The target is the addiction module antidote protein, HigA family, from an unclassified Bradyrhizobium.

Target sequence: MPTVSISNSITEGRSAPHPGMTMAKEYKAGPIRRKPTHPGAIVKRDVEALGLSVNQVALAIGVTRAALGNVVSEKSAVSPDMALRLAAYFRTEANLLLDMQRDYDVWTAREKIKGELDKIEPVEWDRDEVKG

Starting binder sequence: MISAEVIERILYYVQFKLSVIEMILEQAKKSGDGSEEAVEKVKKQIKKVLKDLVDEIEEYIDFKLELLQ

Co-folded model of the target and the binder:
């Protein structure tokens, strides 16, 4: 299934009638759908669904109320240590929380350094020979 | 095409919510409360978890579609 941005370097058909030259801007999915969910939101919803408090869960997994509180309020990242503790508690794999945190962090960083990223030129490479 | 990464991530969402549902049911079993109120509470808890699962999967797919473009 070719997802064709026919023009990695030219305008696309989103605003096809006349190329406004800013197809990338118009093409960007609305900001509200592009920010990935922070893993703390998942934890918060499931703690609530179980009828538990953040304090009860924090005690059960051996962390401070503040540490877990910051995660579920999305003020702190889910560290590998925290992800493992939560996964053990919820009887699942830490990978979900860690993968979500990675997606969230990359998105956030991209927004922060977007202008600098546009200035970076890809390395030139020779597929058949690295040195020549 | 749906990549192995997307499939694995969706399966993790499902796994996580199934575990939460199992815990809800264990709580209800331990309470021993078979009242109409207790049954309705369990129904509401499960409905919330399943709705959250659907919403979370849709949000992830939307995120991945934007990245693929």
């Amino acid at each position: 299934m070719p997802t064709v941005s026919i023009s990695n370097s030219i305008t696309e058909g989103r605003s096809a009638p006349h190329p406004g030259m800013t197809m990338a801007k118009e093409y960007k999915a609305g900001p509200i759908r592009r920010k990935p969910t922070h893993p703390g939101a998942i934890v918060k919803r499931d703690v609530e669904a179980l009828g538990l408090s953040v304090n009860q869960v924090a005690l059960a997994i051996g962390v401070t109320r503040a540490a877990l509180g910051n995660v579920v309020s999305e003020k702190s990242a889910v560290s590998p240590d925290m992800a493992l503790r939560l996964a053990a508690y919820f009887r699942t794999e830490a990978n979900l929380l860690l993968d979500m945190q990675r997606d969230y962090d990359v998105w956030t960083a991209r927004e922060k350094i977007k202008g600098e990223l546009d200035k970076i030129e890809p390395v030139e490479w020779d597929r058949d020979e690295v040195k020549g | 095409m749906i990549s192995a990464e997307v499939i694995e991530r969706i399966l993790y969402y499902v796994q996580f919510k199934l575990s939460v549902i199992e815990m809800i049911l264990e709580q209800a079993k331990k309470s021993g409360d078979g009242s109409e109120e207790a049954v309705e509470k369990v129904k509401k808890q499960i409905k919330k978890v399943l709705k959250d699962l659907v919403d979370e999967i849709e949000e992830y797919i939307d995120f991945k579609l934007e990245l693929l473009q």

Every structure and change in binding described here is predicted by computation, and none is measured.

## Mutant 1

The starting binder, our first template, receives E to L at position 5 and R to N at position 9. In helix 1, E5 pairs with target R102, while R9 lies against target D99, near R102, and pairs with D103. Is binding stronger or weaker?

Prediction: Neither; about equal, so the template stays. L5 finds no steady partner, while N9 touches target L96 and hydrogen-bonds to D99, perhaps offsetting the lost salt bridges.

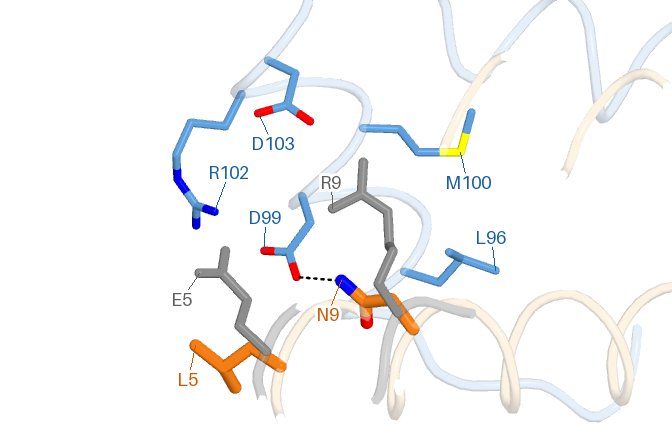
R9N and E5L near target D99, R102 and D103, with old side chains gray, new ones orange and target residues blue. Here and below, any dashes link polar atoms that lie close in one sampled model; the text follows the consensus of the predictions, so the two can differ.

## Mutant 2

The substitutions are K to Y at position 17 and Q to F at position 45. K17 forms a salt bridge with target D46, and Q45, in helix 2, hydrogen-bonds to the backbone of target A49. Should this mutant keep, gain or lose binding?

Prediction: Likely to lose a great deal. No reliable complex emerges, so the new contacts are unknown. Aromatic rings may be poor replacements for these polar links.

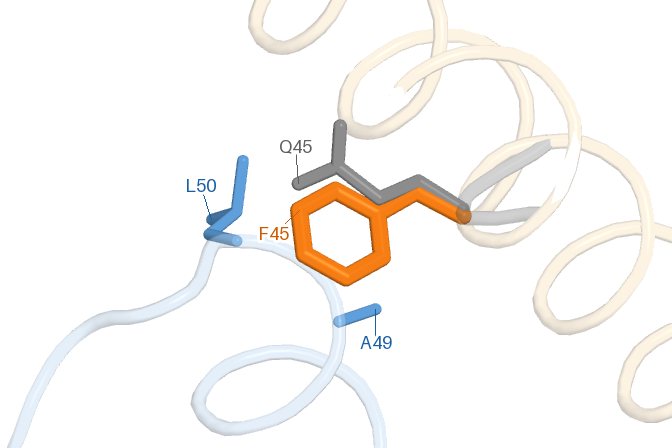
Q45F beside target A49 and L50, with the mutant overlaid on the template's pose.

## Mutant 3

Next come E to K at position 26 and E to Y at position 66. These glutamates pair with target R91 and R34, respectively. Would one anticipate poorer binding than the template's?

Prediction: Yes, weaker binding is anticipated. Y66 rests against target I32 and R34, while K26 brings a positive charge near R91. Repulsion and the missing salt bridges could both contribute.

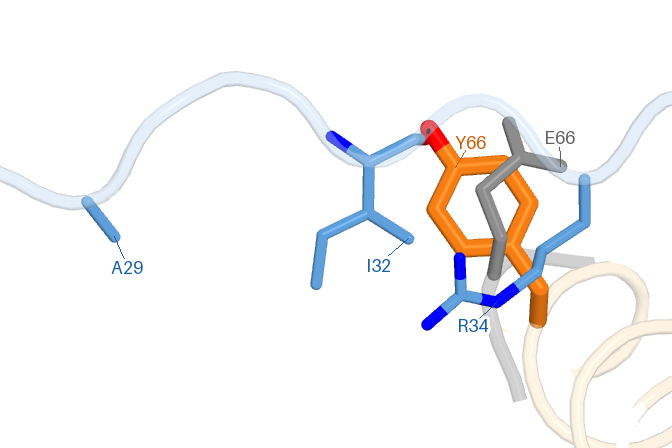
E66Y beside target I32 and R34.

## Mutant 4

This mutant has K to H at position 17 and E to T at position 59. K17 pairs with target D46, and E59 hydrogen-bonds to target T37. Is binding preserved?

Prediction: No, it is greatly reduced. H17 only grazes target I42 and D46, and T59 hardly reaches K35 and T37. Shorter and mostly uncharged, histidine probably cannot do lysine's job.

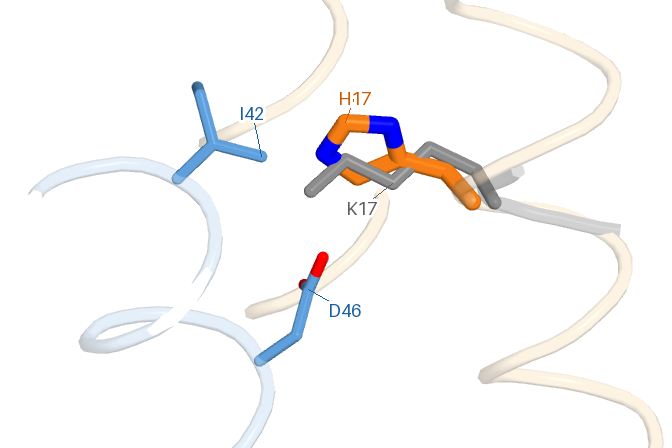
K17H beside target I42 and D46.

## Mutant 5

Consider R to W at position 9 with F to Q at position 63. R9 meets target D99 and D103, and F63 rests on target P36 and D103. Which word fits the binding: stronger or weaker?

Prediction: Weaker. W9 lies against target L96 and M100, while Q63 touches P36 and hydrogen-bonds to the R34 backbone. These contacts may not repay the loss of a salt bridge and the ring at 63.

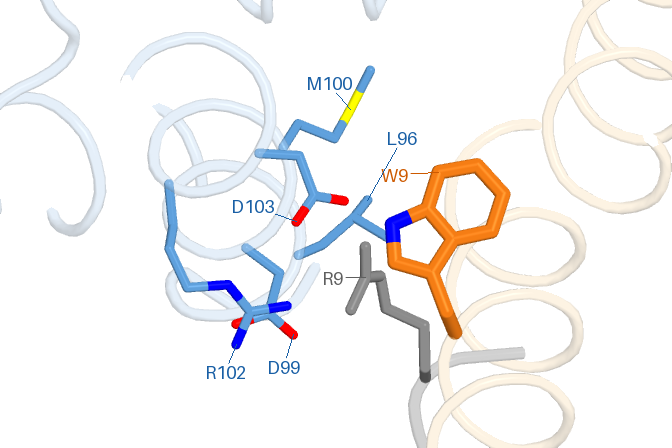
R9W near target L96, M100 and D103.

## Mutant 6

Here we have F to L at position 63 and E to K at position 66. F63 covers target P36 and D103, and E66 pairs with target R34. Is binding expected to hold, rise or fall?

Prediction: Likely to fall. L63 keeps the same partners, but K66 has no lasting contact. A smaller side chain at 63 or the reversed charge at 66 could be responsible.

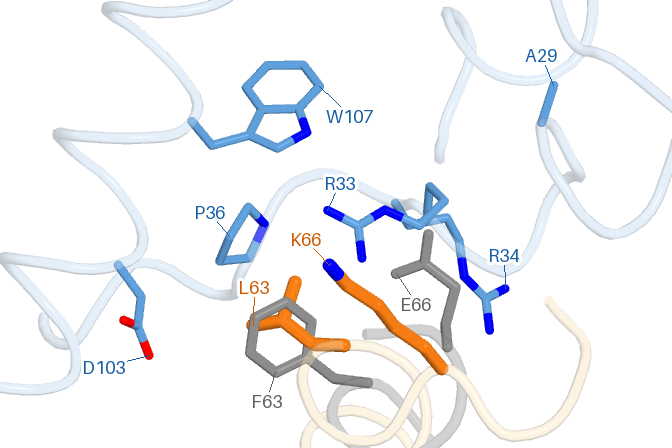
F63L and E66K near target R34, P36 and D103.

## Mutant 7

The substitutions are Q to N at position 15 and E to D at position 56. Q15 brushes target T92, while E56 lies against target I42 and pairs with R45. Should we anticipate that this mutant binds less well?

Prediction: Yes, less well. Both shorter residues keep their partners, so the contacts do not explain the loss.

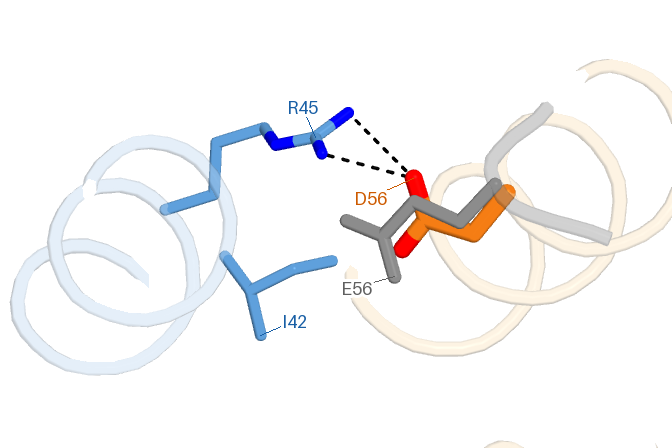
E56D beside target I42 and R45.

## Mutant 8

Take E to Q at position 5 and M to N at position 23. E5 pairs with target R102, and M23 nestles against target L50 and F90. Does binding survive intact?

Prediction: No, it is reduced. Q5 has no steady partner, N23 keeps only L50, and binder E26 loses its bridge to target R91. Since mutant 1 tolerated losing E5, the likelier cause is polar asparagine on a hydrophobic patch.

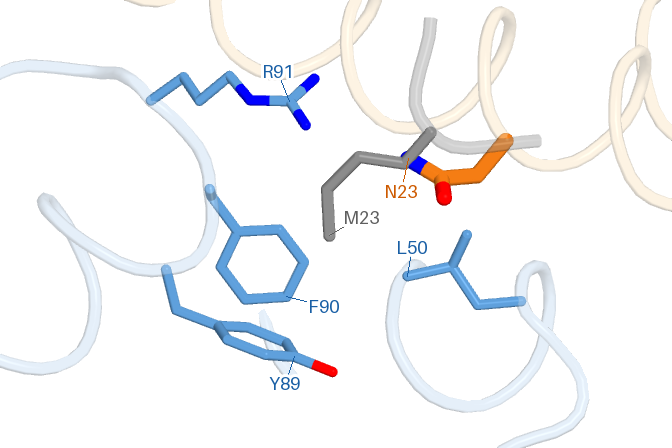
M23N near target L50 and F90.

## Mutant 9

This mutant carries I to M at position 24 and E to R at position 26. I24 skims target A49 and L50, and E26 pairs with target R91. Is binding stronger or weaker?

Prediction: Much weaker. M24 settles against A49, but R26 sits near R91, and binder Q27 loses its hydrogen bond to the L50 backbone. As in mutant 3, like charges may be repelling.

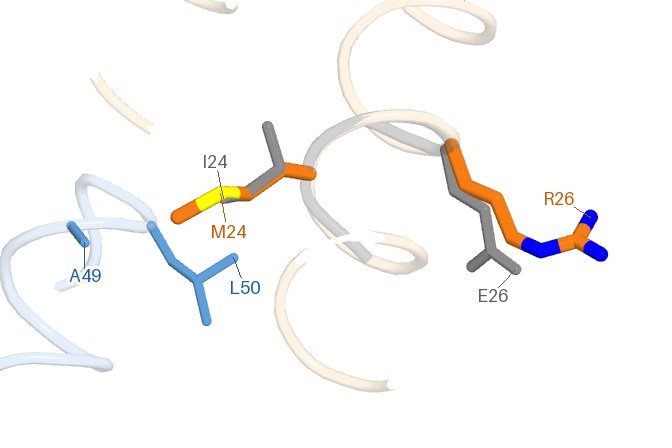
I24M and E26R with target A49 and L50, the template overlaid on the mutant's pose.

## Mutant 10

Now come K to A at position 17 and E to Q at position 66. K17 pairs with target D46, and E66 with target R34. Will the mutant keep, gain or lose binding?

Prediction: Likely to lose it. Neither new residue holds a contact, which suggests that at least one of those salt bridges matters.

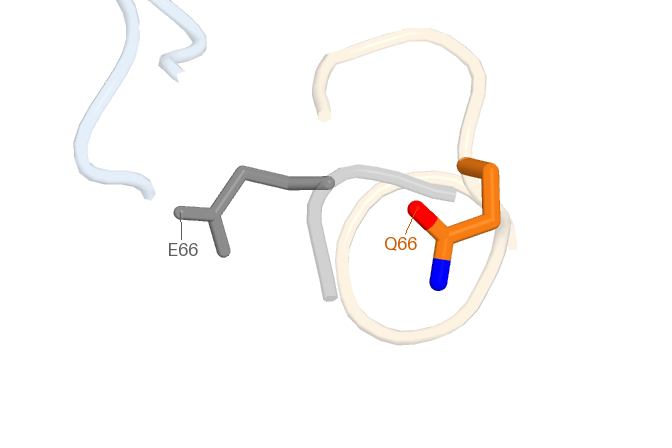
E66Q, with the template overlaid on the mutant's pose and no target residue close enough to draw.

## Mutant 11

The substitutions are S to I at position 19, M to F at position 23, K to D at position 48 and Q to V at position 69. S19 hydrogen-bonds to the target F90 backbone, and M23 touches L50 and F90. K48 grazes target R45 and A49, and Q69 target Y27. Would one anticipate weaker binding?

Prediction: Yes, far weaker, with no trustworthy complex. Bulkier residues might crowd target F90, but no single substitution can be blamed.

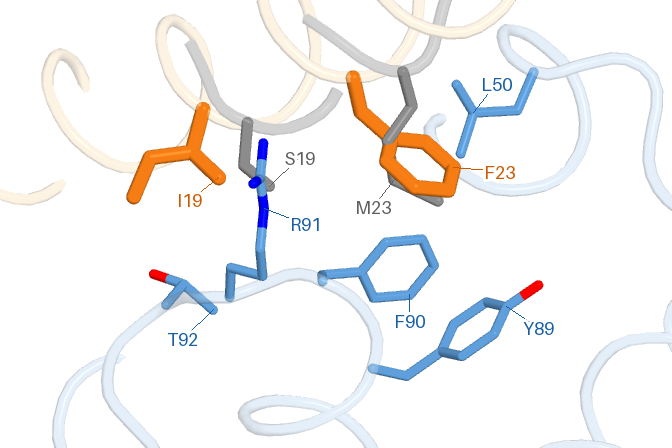
M23F and S19I near target L50, F90 and T92.

## Mutant 12

Helix 2 receives E to L at position 59 and D to E at position 62. E59 hydrogen-bonds to target T37, while D62 has no steady partner. Is binding preserved?

Prediction: Preserved and improved, making this the template. Both new residues lie against target R34, and E62 forms a salt bridge with it. Arginine's long stem and charged tip plausibly suit this nonpolar and acidic pair.

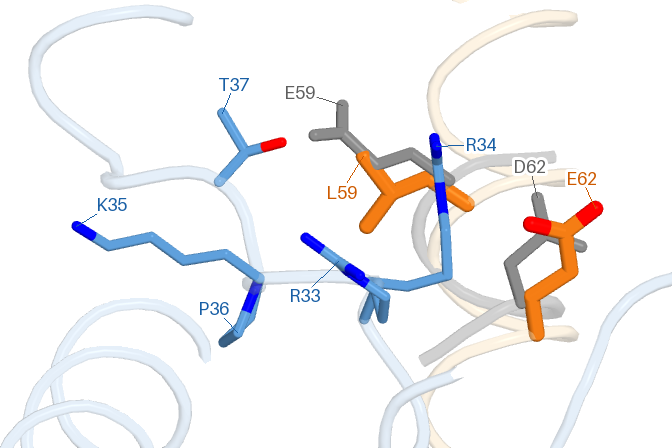
E59L and D62E beside the target loop from R33 to T37.

## Mutant 13

The new template receives K to A at position 17, Q to R at position 27, K to A at position 29 and G to T at position 34. K17 pairs with target D46, Q27 hydrogen-bonds to the target L50 backbone, and the others have no regular partners. Stronger or weaker binding?

Prediction: Much weaker. R27 keeps the hydrogen bond, while A17, A29 and T34 make no steady contact. The D46 bridge is again a suspect, though replacing a loop glycine could also strain the binder.

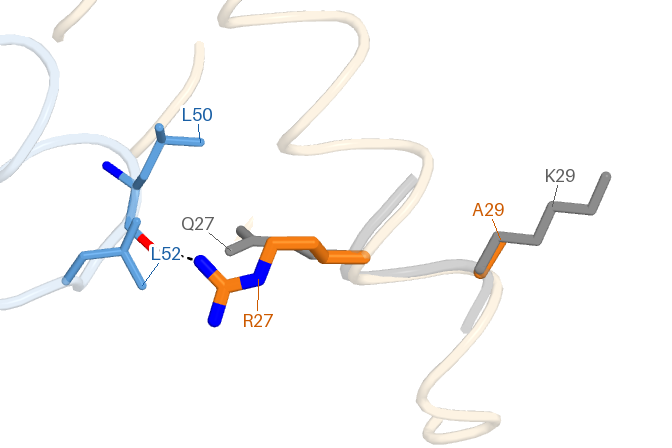
Q27R and K29A with target L50 and L52, the template overlaid on the mutant's pose.

## Mutant 14

Consider F to W at position 16, K to R at position 64, L to R at position 65 and E to S at position 66. F16 sits among target I42, F90, T92 and L96. K64 and L65 lack steady partners, and E66 now only brushes target I32. Should binding hold, rise or fall?

Prediction: Likely to rise, and all four substitutions enter the template. W16 additionally reaches target V43 and L97 and hydrogen-bonds to D46. S66 touches target R33, while neither arginine engages. Tryptophan probably fills the pocket better, though its effect is not isolated.

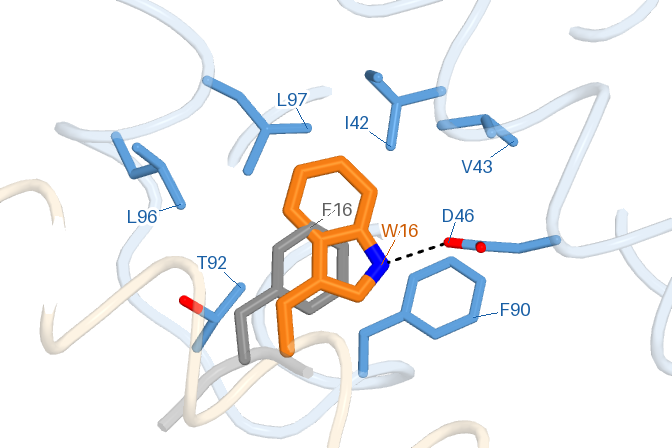
F16W among target I42, V43, D46, F90, L96 and L97.

## Mutant 15

Next are K to I at position 17 and E to P at position 56. K17 pairs with target D46, while E56 touches target I42, hydrogen-bonds to T37 and pairs with R45. Would one anticipate poorer binding than the template's?

Prediction: Yes, far poorer, and no dependable pose is found. Neither new residue can form a salt bridge, and proline may disrupt helix 2.

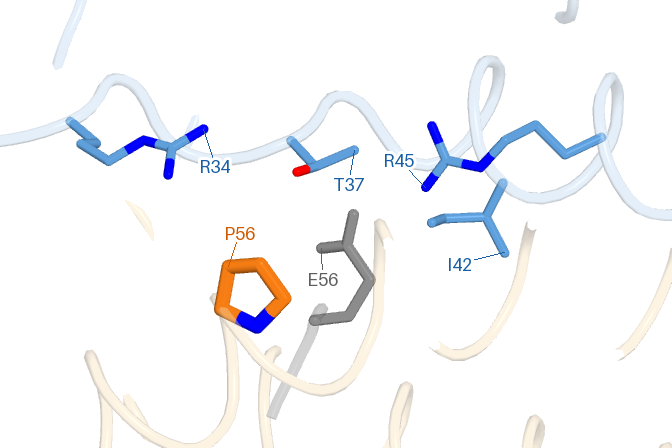
E56P near target T37, I42 and R45, with the mutant overlaid on the template's pose.

## Mutant 16

This mutant has Y to Q at position 12 and E to D at position 62. Y12 rests on target E93 and L96, with a backbone hydrogen bond to T92. E62 has no steady contact in this template. Is binding preserved?

Prediction: Preserved and improved, so both substitutions are carried forward. Q12 keeps only L96, D62 forms a salt bridge with target R34, and binder E26 pairs with target R91 again. The recovered bridges may explain the gain.

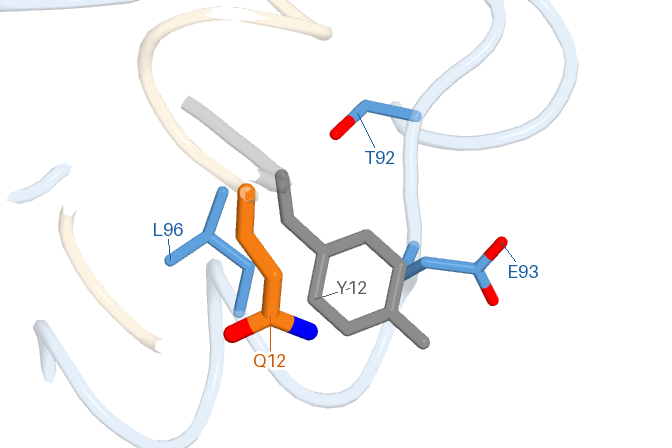
Y12Q near target T92, E93 and L96.

## Mutant 17

Take D to E at position 62 and L to A at position 68. D62 pairs with target R34, and L68 has no regular partner. Is binding stronger or weaker?

Prediction: Neither; about equal, and the template stays. E62 touches R34 without the salt bridge, and A68 stays free. Either acid seems acceptable, suggesting that mutant 16's gain did not rest on D62 alone.

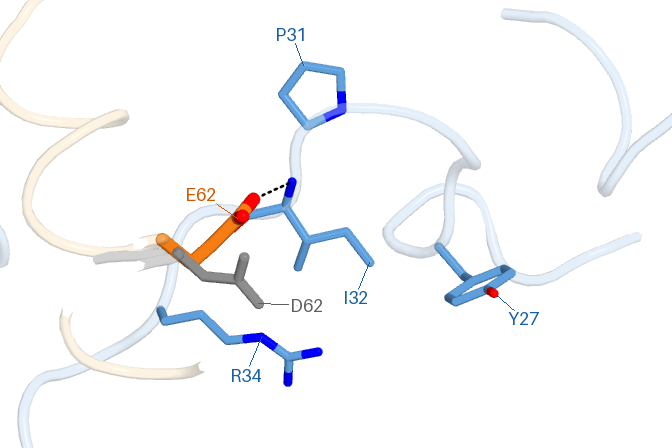
D62E near target I32 and R34.

## Mutant 18

The substitutions are M to I at position 23, E to R at position 26, D to E at position 52 and L to D at position 59. M23 touches target L50, F90 and R91, and L59 skims the target's R34 to T37 loop. E26 pairs with target R91, and D52 with target R45. Will binding be kept, gained or lost?

Prediction: Likely to lose ground. I23 keeps its partners and D59 remains peripheral, but R26 makes no steady contact and E52 touches R45 without pairing. The missing salt bridges are plausible causes.

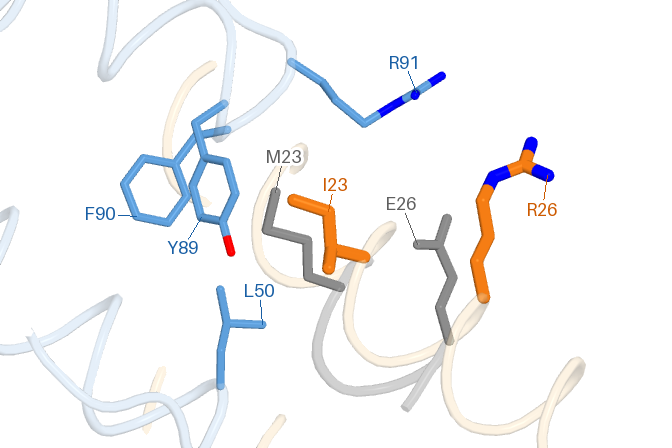
M23I and E26R near target L50, F90 and R91.

## Mutant 19

Here we have M to L at position 23, L to E at position 25, L to D at position 59 and L to A at position 68. M23 touches target L50, F90 and R91, L59 skims the target's R34 loop, and L25 and L68 lack steady partners. Would one anticipate weaker binding?

Prediction: No, comparable binding is anticipated, and the template stays. L23 keeps methionine's partners, D59 grazes target R34 and T37, and E25 and A68 stay free. Leucine appears to supply the nonpolar surface wanted at 23.

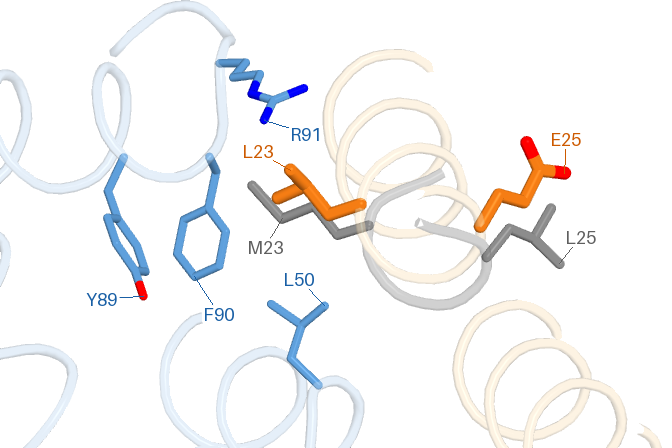
M23L and L25E with target L50, F90 and R91.

## What the target wants

The best design is mutant 16, predicted to bind far better than the start. It carries Q12, W16, L59, R64, R65 and S66, with position 62 back at D.

Final binder sequence: MISAEVIERILQYVQWKLSVIEMILEQAKKSGDGSEEAVEKVKKQIKKVLKDLVDEIELYIDFRRSLLQ

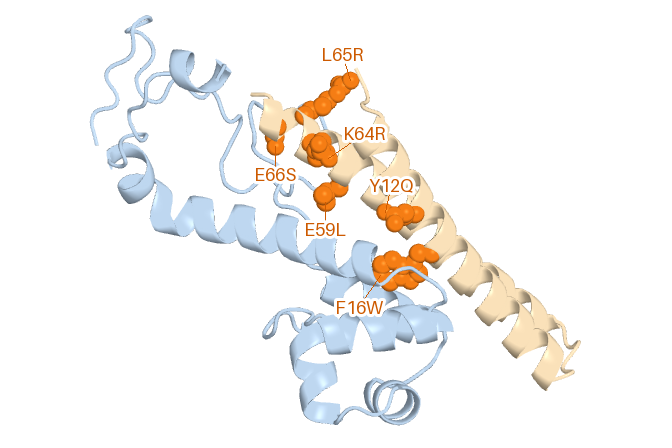
The whole final complex, with the target pale blue, the binder pale orange and side chains that differ from the start as orange spheres.

Because substitutions came in groups, preferences at single positions are inferences. At the core, the predictions favor a large aromatic at binder position 16, with tryptophan reaching target I42, F90, L96 and L97 and hydrogen-bonding to D46. Position 23 suits methionine or leucine against target L50 and F90, and position 63 suits phenylalanine against target P36.

Around that core, they favor complementary charges: binder K17 for target D46, E26 for R91, D52 and E56 for R45, and an acid at 62 for R34. Binder Q27 and Q45 add hydrogen bonds to the target backbone. Positions 5, 59 and 68 appear more forgiving.

The predictions argue against replacing K17, since every mutant that does so fares worse. They also disfavor a positive charge at 26, asparagine at 23, a smaller residue at 63, and aspartate or proline at 56.